Q: How does a binder cover a greasy helical surface that has acidic side chains along its edges and a proline-containing loop at one end? That is the problem posed by this type II toxin-antitoxin system RelE/ParE family toxin, from an unclassified Caulobacter.

The target is: MVRELVVSPRAEGDIVAAADRFFAYDGPTPQALRRLQDLVEAIEDLINAPVRFRTSAKFAGVRERIVSGCTIYFRVLPDTADNATAGDVRVLHVKLPGQDDPVRLRAR

The starting minibinder, 77 residues long, is: QRNLRLKILYRRILRRLYRFIKQLARRNSDPEEKEQIIEALIMIQEMLDQLNREMASSSEEEEEEEEEEEEEEEEEQ

Computed backbone of the complex, before any changes:
Amino acid sequence: MVRELVVSPRAEGDIVAAADRFFAYDGPTPQALRRLQDLVEAIEDLINAPVRFRTSAKFAGVRERIVSGCTIYFRVLPDTADNATAGDVRVLHVKLPGQDDPVRLRAR
Amino acid sequence: QRNLRLKILYRRILRRLYRFIKQLARRNSDPEEKEQIIEALIMIQEMLDQLNREMASSSEEEEEEEEEEEEEEEEEQ
């Protein structure tokens, strides 16, 4: 079964902002580019065994993955807690390095 | 597919970064710093090449934003 990956408009904007943040920290270097590459690859990889990542203590039904100093918040629909049956992945938000934890994760 | 949408976003980010870093390389006279900038340009090109291969090999559909060929301007009415 092939899982679908859906990245929300908020999370898309977060990825763009992450690129800018990495360059602000490290300048225009291979290291900054590697951080961006790692982030995007981690998002793409969420569809592989998505329930291996921890559940959020703050947001019911949400899982978290940390990469490049960012936290990827996502849902699995349905989240059966079993990778053989767990469904599609929806990325809700990407918290950038140094940001406060989000208050809410719904589009509104 | 929705994965394709993320790849398109990523390609747009990389293209913008490439242009920015290329201008920095042209203006930078410090040999050590210029070498790092050039390495970053090479890396972005490799990342773009890989991304374009991934998009071409998966069942990628032709984008609708394709312009009509108004660049071959040898016409008039």

A: It has to bury nonpolar surface without stranding charges away from water. The starting design approaches the site with its first two helices. All structures and binding effects discussed here are computed, not measured.

Q: Taking that design as the running best, what does L9F+Y10R+R16Y+L17F do in helix 1?

A: It is predicted to bind far more weakly. R10 trades tyrosine's contacts with target L36 and V40 for a salt bridge to target E44. The new aromatic rings all find partners, but the pose shifts, and binder R5 and K7 lose their salt bridges to target E12 and E44.

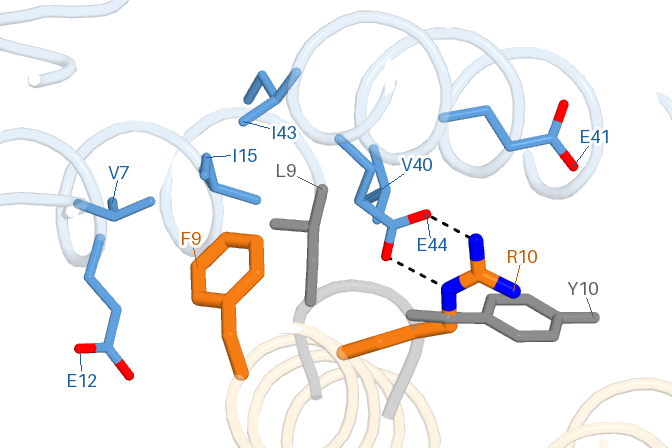
L9F and Y10R, with the old binder laid onto the new pose, show old side chains in gray, new ones in orange, and target residues including I15 and E44 in blue. In every panel, a dashed line is a polar contact in that particular model; some don't hold up in repeat predictions, and the text doesn't count them.

Q: What about L6D+L24W?

A: This pair is predicted to be very harmful. The leucines originally touch target I43 and P28, at opposite ends of the site. The mutant cannot be placed reliably, so a penalty for putting aspartate beside a nonpolar patch is only an inference.

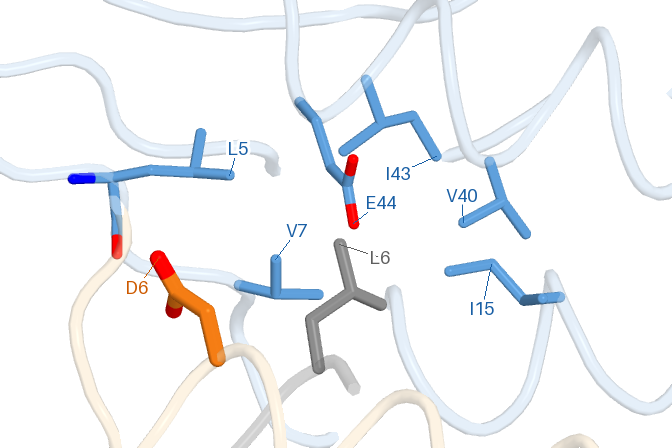
L6D is shown with target L5, V40, I43 and E44.

Q: And L9W+A40F, one substitution in each of the two helices?

A: Much weaker binding is predicted. W9 hydrogen-bonds to target E12 but loses leucine's contact with target I15. Where alanine meets only target T29, F40 spreads across the P28 to P30 loop, F23 and L33. Touching more of the target need not mean fitting it better.

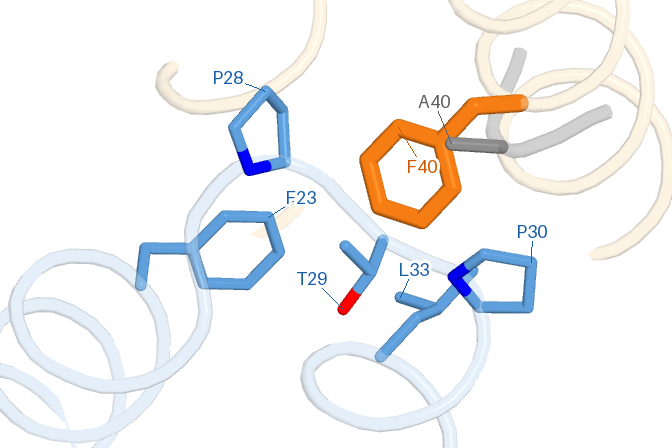
A40F is shown with target F23, P28, T29, P30 and L33.

Q: How does L17S+I21M+I37V+E39I fare?

A: It is predicted to be harmless, with no gain to carry forward. S17 and M21 still meet target F23, while V37 and I39 settle against target P28 and P30, which their predecessors only graze. These positions appear tolerant.

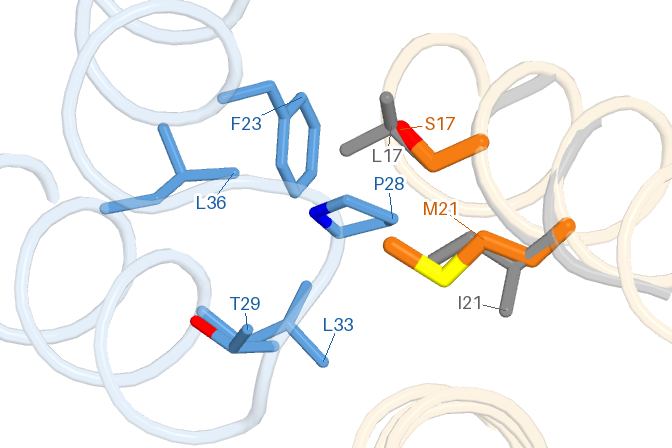
I21M and L17S appear with target F23, P28 and L33.

Q: What happens with two phenylalanines, I21F+M43F?

A: Predicted binding is about the same, so the starting design stays. F21 adds target L33 to its contacts with F23 and P28. F43 keeps target L33 and R34 but gives up P30.

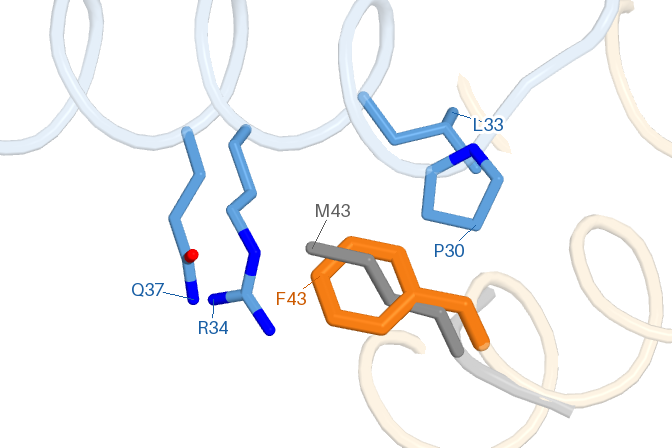
M43F is drawn with target P30, L33, R34 and Q37.

Q: And I21M+A40E?

A: That mutant is predicted to bind more weakly. M21 keeps the same partners. E40 reaches target P30 as well as T29, but binder L24 loses target P28 and binder M43 loses target R34. Since I21M also appears in a harmless mutant, glutamate crowding the loop is the likelier cause.

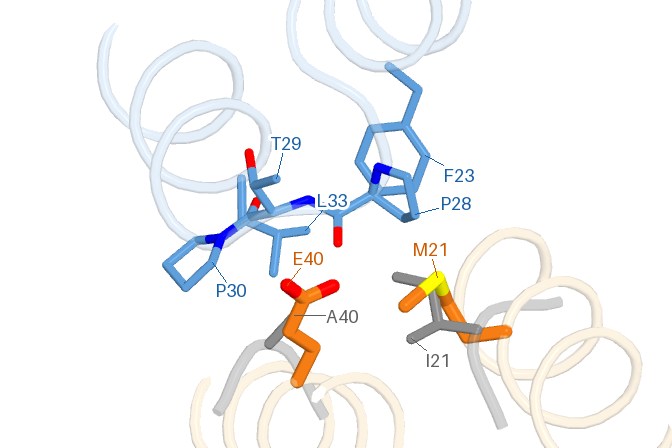
A40E and I21M are shown with target F23, P28, T29 and P30.

Q: What does Y10F+M47H do?

A: It is predicted to be strongly harmful. F10 retains target L36 and V40 and adds Q37, while H47 turns methionine's contact with target Q37 into a hydrogen bond. Binder L24 and M43 again lose target P28 and R34. The contacts do not reveal whether the missing hydroxyl or the histidine is responsible.

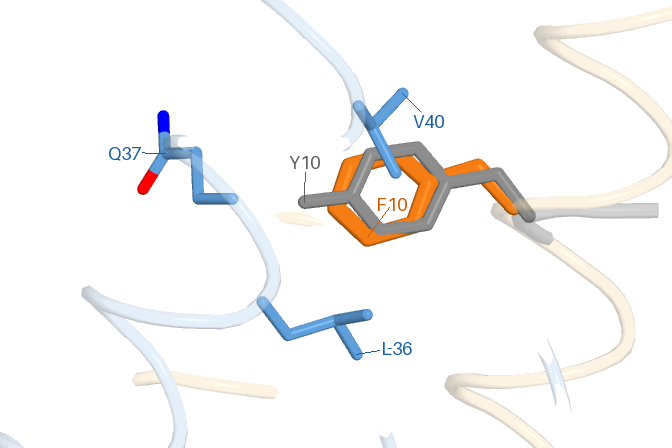
Y10F appears with target L36, Q37 and V40.

Q: How about L6V+Y10M+L14M+Q36S?

A: This one is predicted to bind much more weakly. V6 leaves target I43 for L5 and E44. M10 holds target V40 but not L36, which binder M14 now meets, and S36 stays marginal. Poorer filling of the nonpolar surface by positions 6 and 10 is a plausible cause.

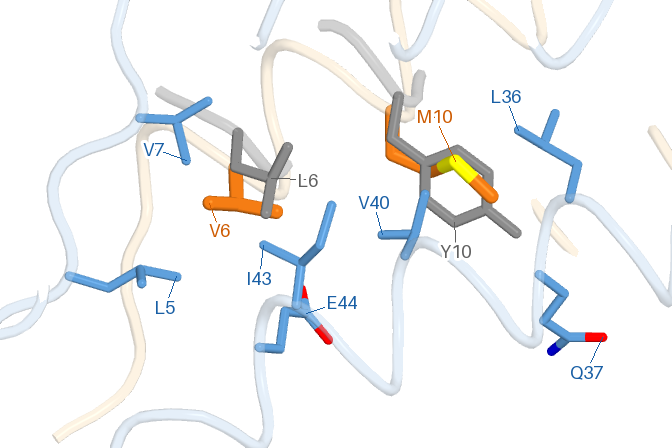
L6V and Y10M are drawn with target L5, L36, V40 and I43.

Q: And K7D+Y10K+I21V+L24I?

A: A large loss of binding is predicted. D7 puts a negative charge beside target E44, where lysine makes a salt bridge. K10 forms its own bridge to that glutamate but loses target L36, while V21 and I24 keep their partners. Repulsion and lost aromatic packing may both contribute.

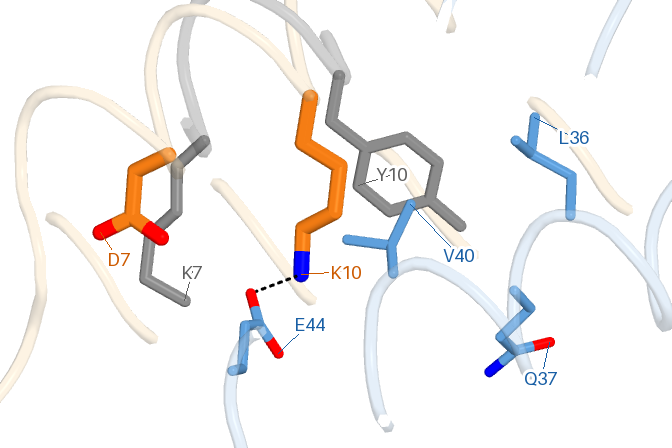
Y10K and K7D are shown with target L36, V40 and E44.

Q: What comes of R2K+L9F+L17E+L24I?

A: The combination is predicted to be harmful. K2 picks up target V2, and I24 keeps target P28. F9 adds target V16, but binder I13 loses target I15. E17 still touches target F23 while bringing its charge near target D20, which probably repels it.

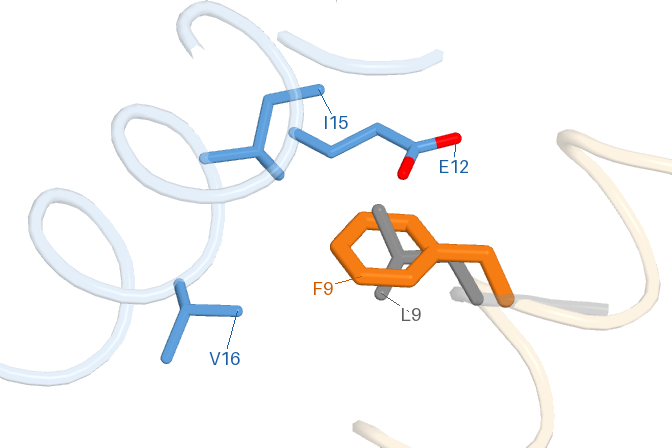
L9F appears with target E12, I15 and V16.

Q: And L9E+Y10M?

A: It is predicted to bind far more weakly. No dependable pose emerges, so the new contacts are unknown. The original L9 lies against target E12 and I15, and neither an acid nor a hydrocarbon is likely to welcome glutamate. The tyrosine ring covering target L36 and V40 is gone too.

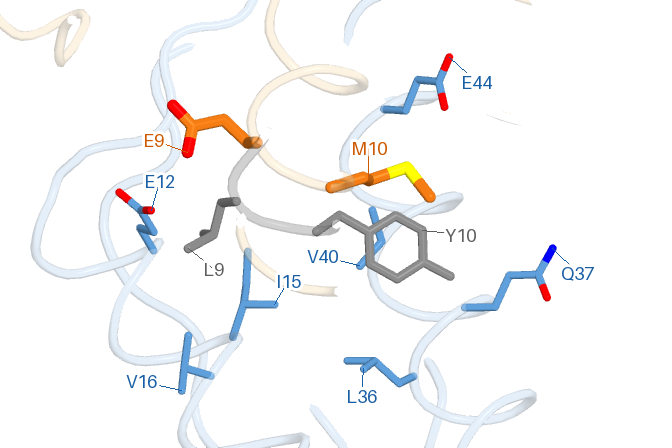
Y10M and L9E are drawn with target E12, I15, L36 and V40.

Q: What does R2N+I42K change?

A: It is predicted to be harmless, and it is not kept. In the binder's opening loop, R2 only brushes target L5, whereas N2 hydrogen-bonds to its backbone and touches target E4 and V6. Binder position 42 has no stable partner either way.

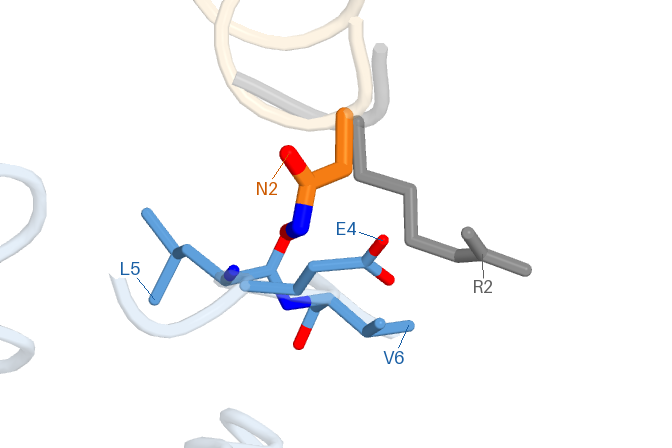
R2N is shown with target E4, L5 and V6.

Q: How does F20K+Q36T fare?

A: It is predicted to bind more tightly and becomes the running best. In helix 2, T36 rests against target T29, where glutamine only skims the loop. Neither phenylalanine nor lysine at binder position 20 makes a lasting target contact here. Closer loop packing or removal of an exposed greasy ring could help, but the two are not separated.

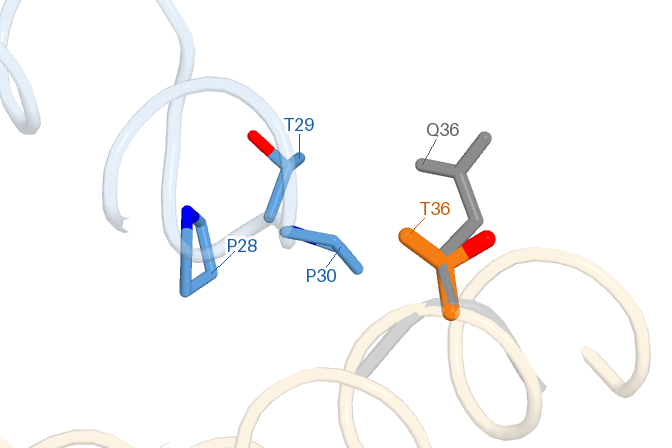
Q36T appears with target P28, T29 and P30.

Q: On that background, what about R2N+A40S?

A: Predicted binding is essentially unchanged, and the running best stands. N2 hydrogen-bonds to the backbone of target R3. S40 exchanges alanine's contact with target T29 for a hydrogen bond to the backbone of target P28, suggesting that a small polar group fits here.

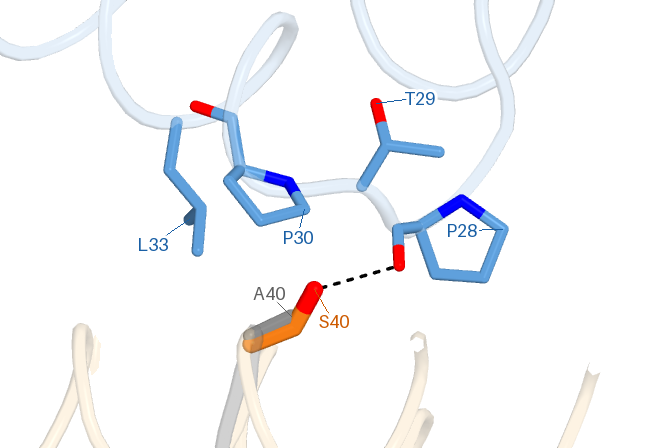
A40S is drawn with target P28, T29, P30 and L33.

Q: And R2W+L6V+I44Q+M47E?

A: Together they are predicted to be very harmful. W2 and E47 gain hydrogen bonds to target E41 and Q37. However, V6 loses leucine's hold on target V40 and I43, Q44 hardly reaches target L33, and the salt bridges from binder R5 and K7 disappear. The new bonds apparently cannot repay those losses.

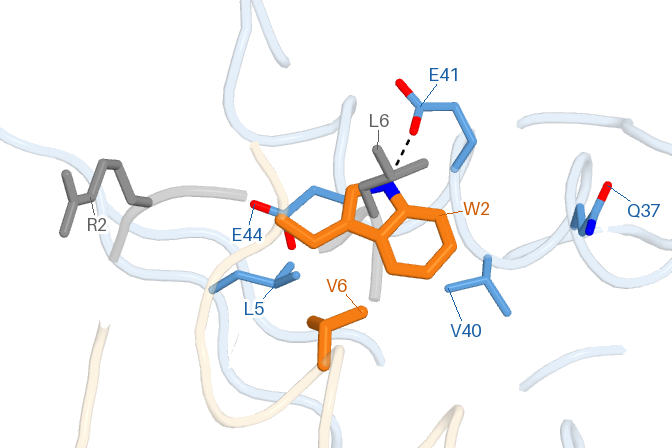
R2W and L6V, with the old binder laid onto the new pose, appear with target V40, E41 and E44.

Q: What does N3K+A40R do?

A: The mutant is predicted to bind much more weakly. Binder position 3 moves from target L5 to I47. R40 hydrogen-bonds to the backbone of target P28, as serine does, but binder L24, T36 and M43 lose target P28, T29 and R34, respectively. Arginine's bulk may push these neighbors away.

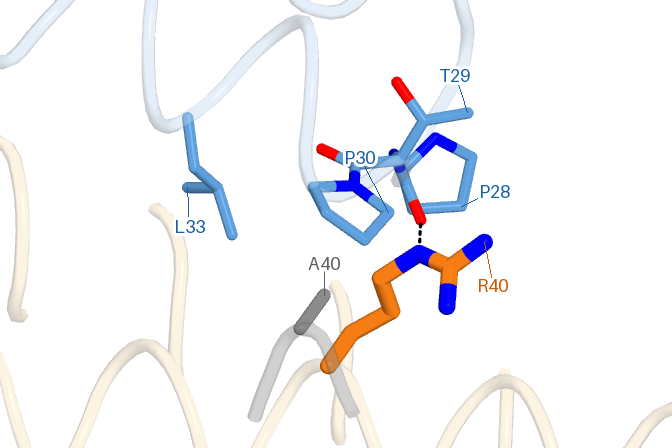
A40R is shown with target P28, T29, P30 and L33.

Q: How about L17Q+A40W?

A: Weaker binding is predicted. Q17 keeps target F23, and W40 extends over target P28 to P30. Meanwhile binder I21 loses target F23, binder L24 loses target P28, and a salt bridge from binder R16 to target D20 breaks. Crowding at the loop is again a reasonable inference.

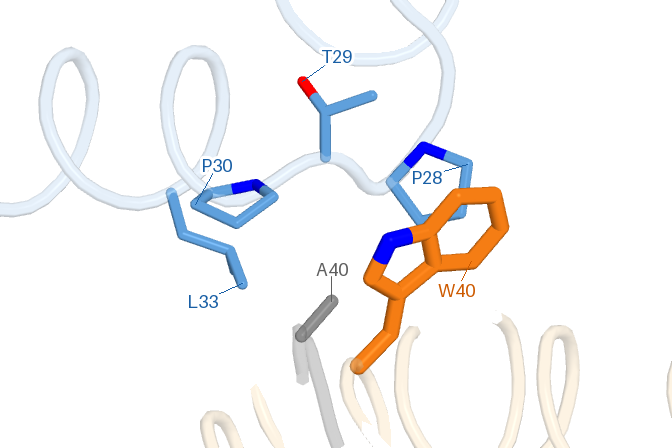
A40W appears with target P28, T29, P30 and L33.

Q: And R2N+L24A+D49K+E67K?

A: This set is predicted to be helpful and becomes the running best. N2 only grazes target L5, A24 keeps target P28, and K49 and K67 have no stable target partners. Elsewhere, binder K20 gains a salt bridge to target D20, binder I21 shifts from target P28 to L33, and binder A40 adds target P30. The smaller alanine may let the helices settle, and added positive charge may suit the acidic site, but no substitution is isolated.

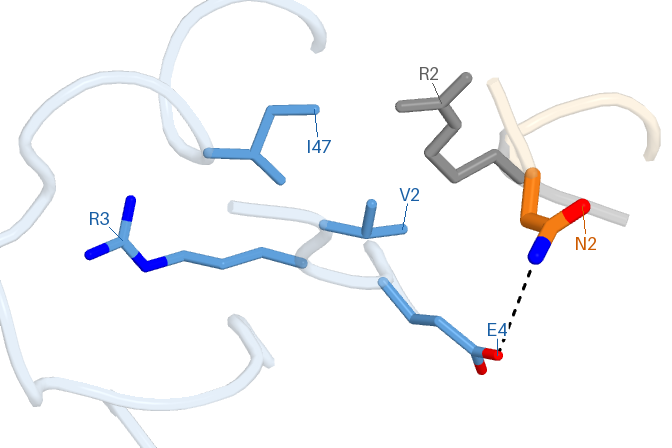
R2N is drawn with target V2, R3, E4 and I47.

Q: Which design is best overall?

A: The one carrying R2N+F20K+L24A+Q36T+D49K+E67K. It is predicted to bind more tightly than the start, and its interface is modelled with confidence.

Its sequence is: QNNLRLKILYRRILRRLYRKIKQAARRNSDPEEKETIIEALIMIQEMLKQLNREMASSSEEEEEEEKEEEEEEEEEQ

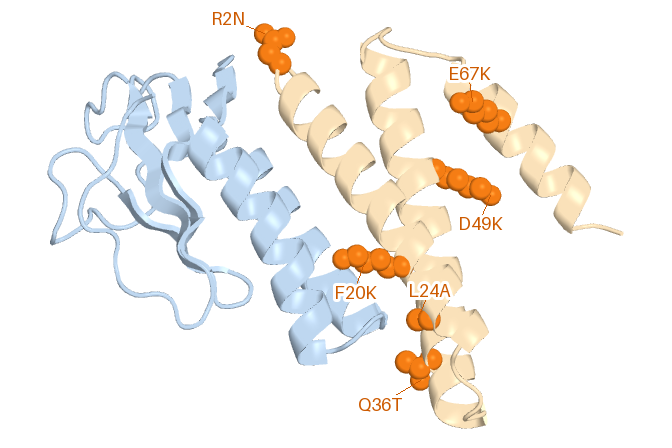
The whole final complex shows the target in pale blue, the binder in pale orange, and side chains that differ from the start as orange spheres.

Q: So what does this target want from a binder?

A: The predictions favor a largely nonpolar stripe on helix 1: L6 against target I43, L9 and I13 against target I15, and Y10 over target L36 and V40. Every mutant altering position 6, 9 or 10 is predicted to bind more weakly, though each carries other substitutions too. Positive side chains flank the stripe, with R5 meeting target E12, K7 meeting target E44, and R16 and K20 meeting target D20.

Near the target's loop, the predictions favor compact binder residues: alanine at 24, threonine at 36, and alanine or serine at 40. Binder M43 and I44 cover target L33, while positions 17 and 21, beside target F23, allow some variety. They disfavor long or bulky side chains at 40, acids facing the target's acids, and giving up nonpolar packing for extra hydrogen bonds.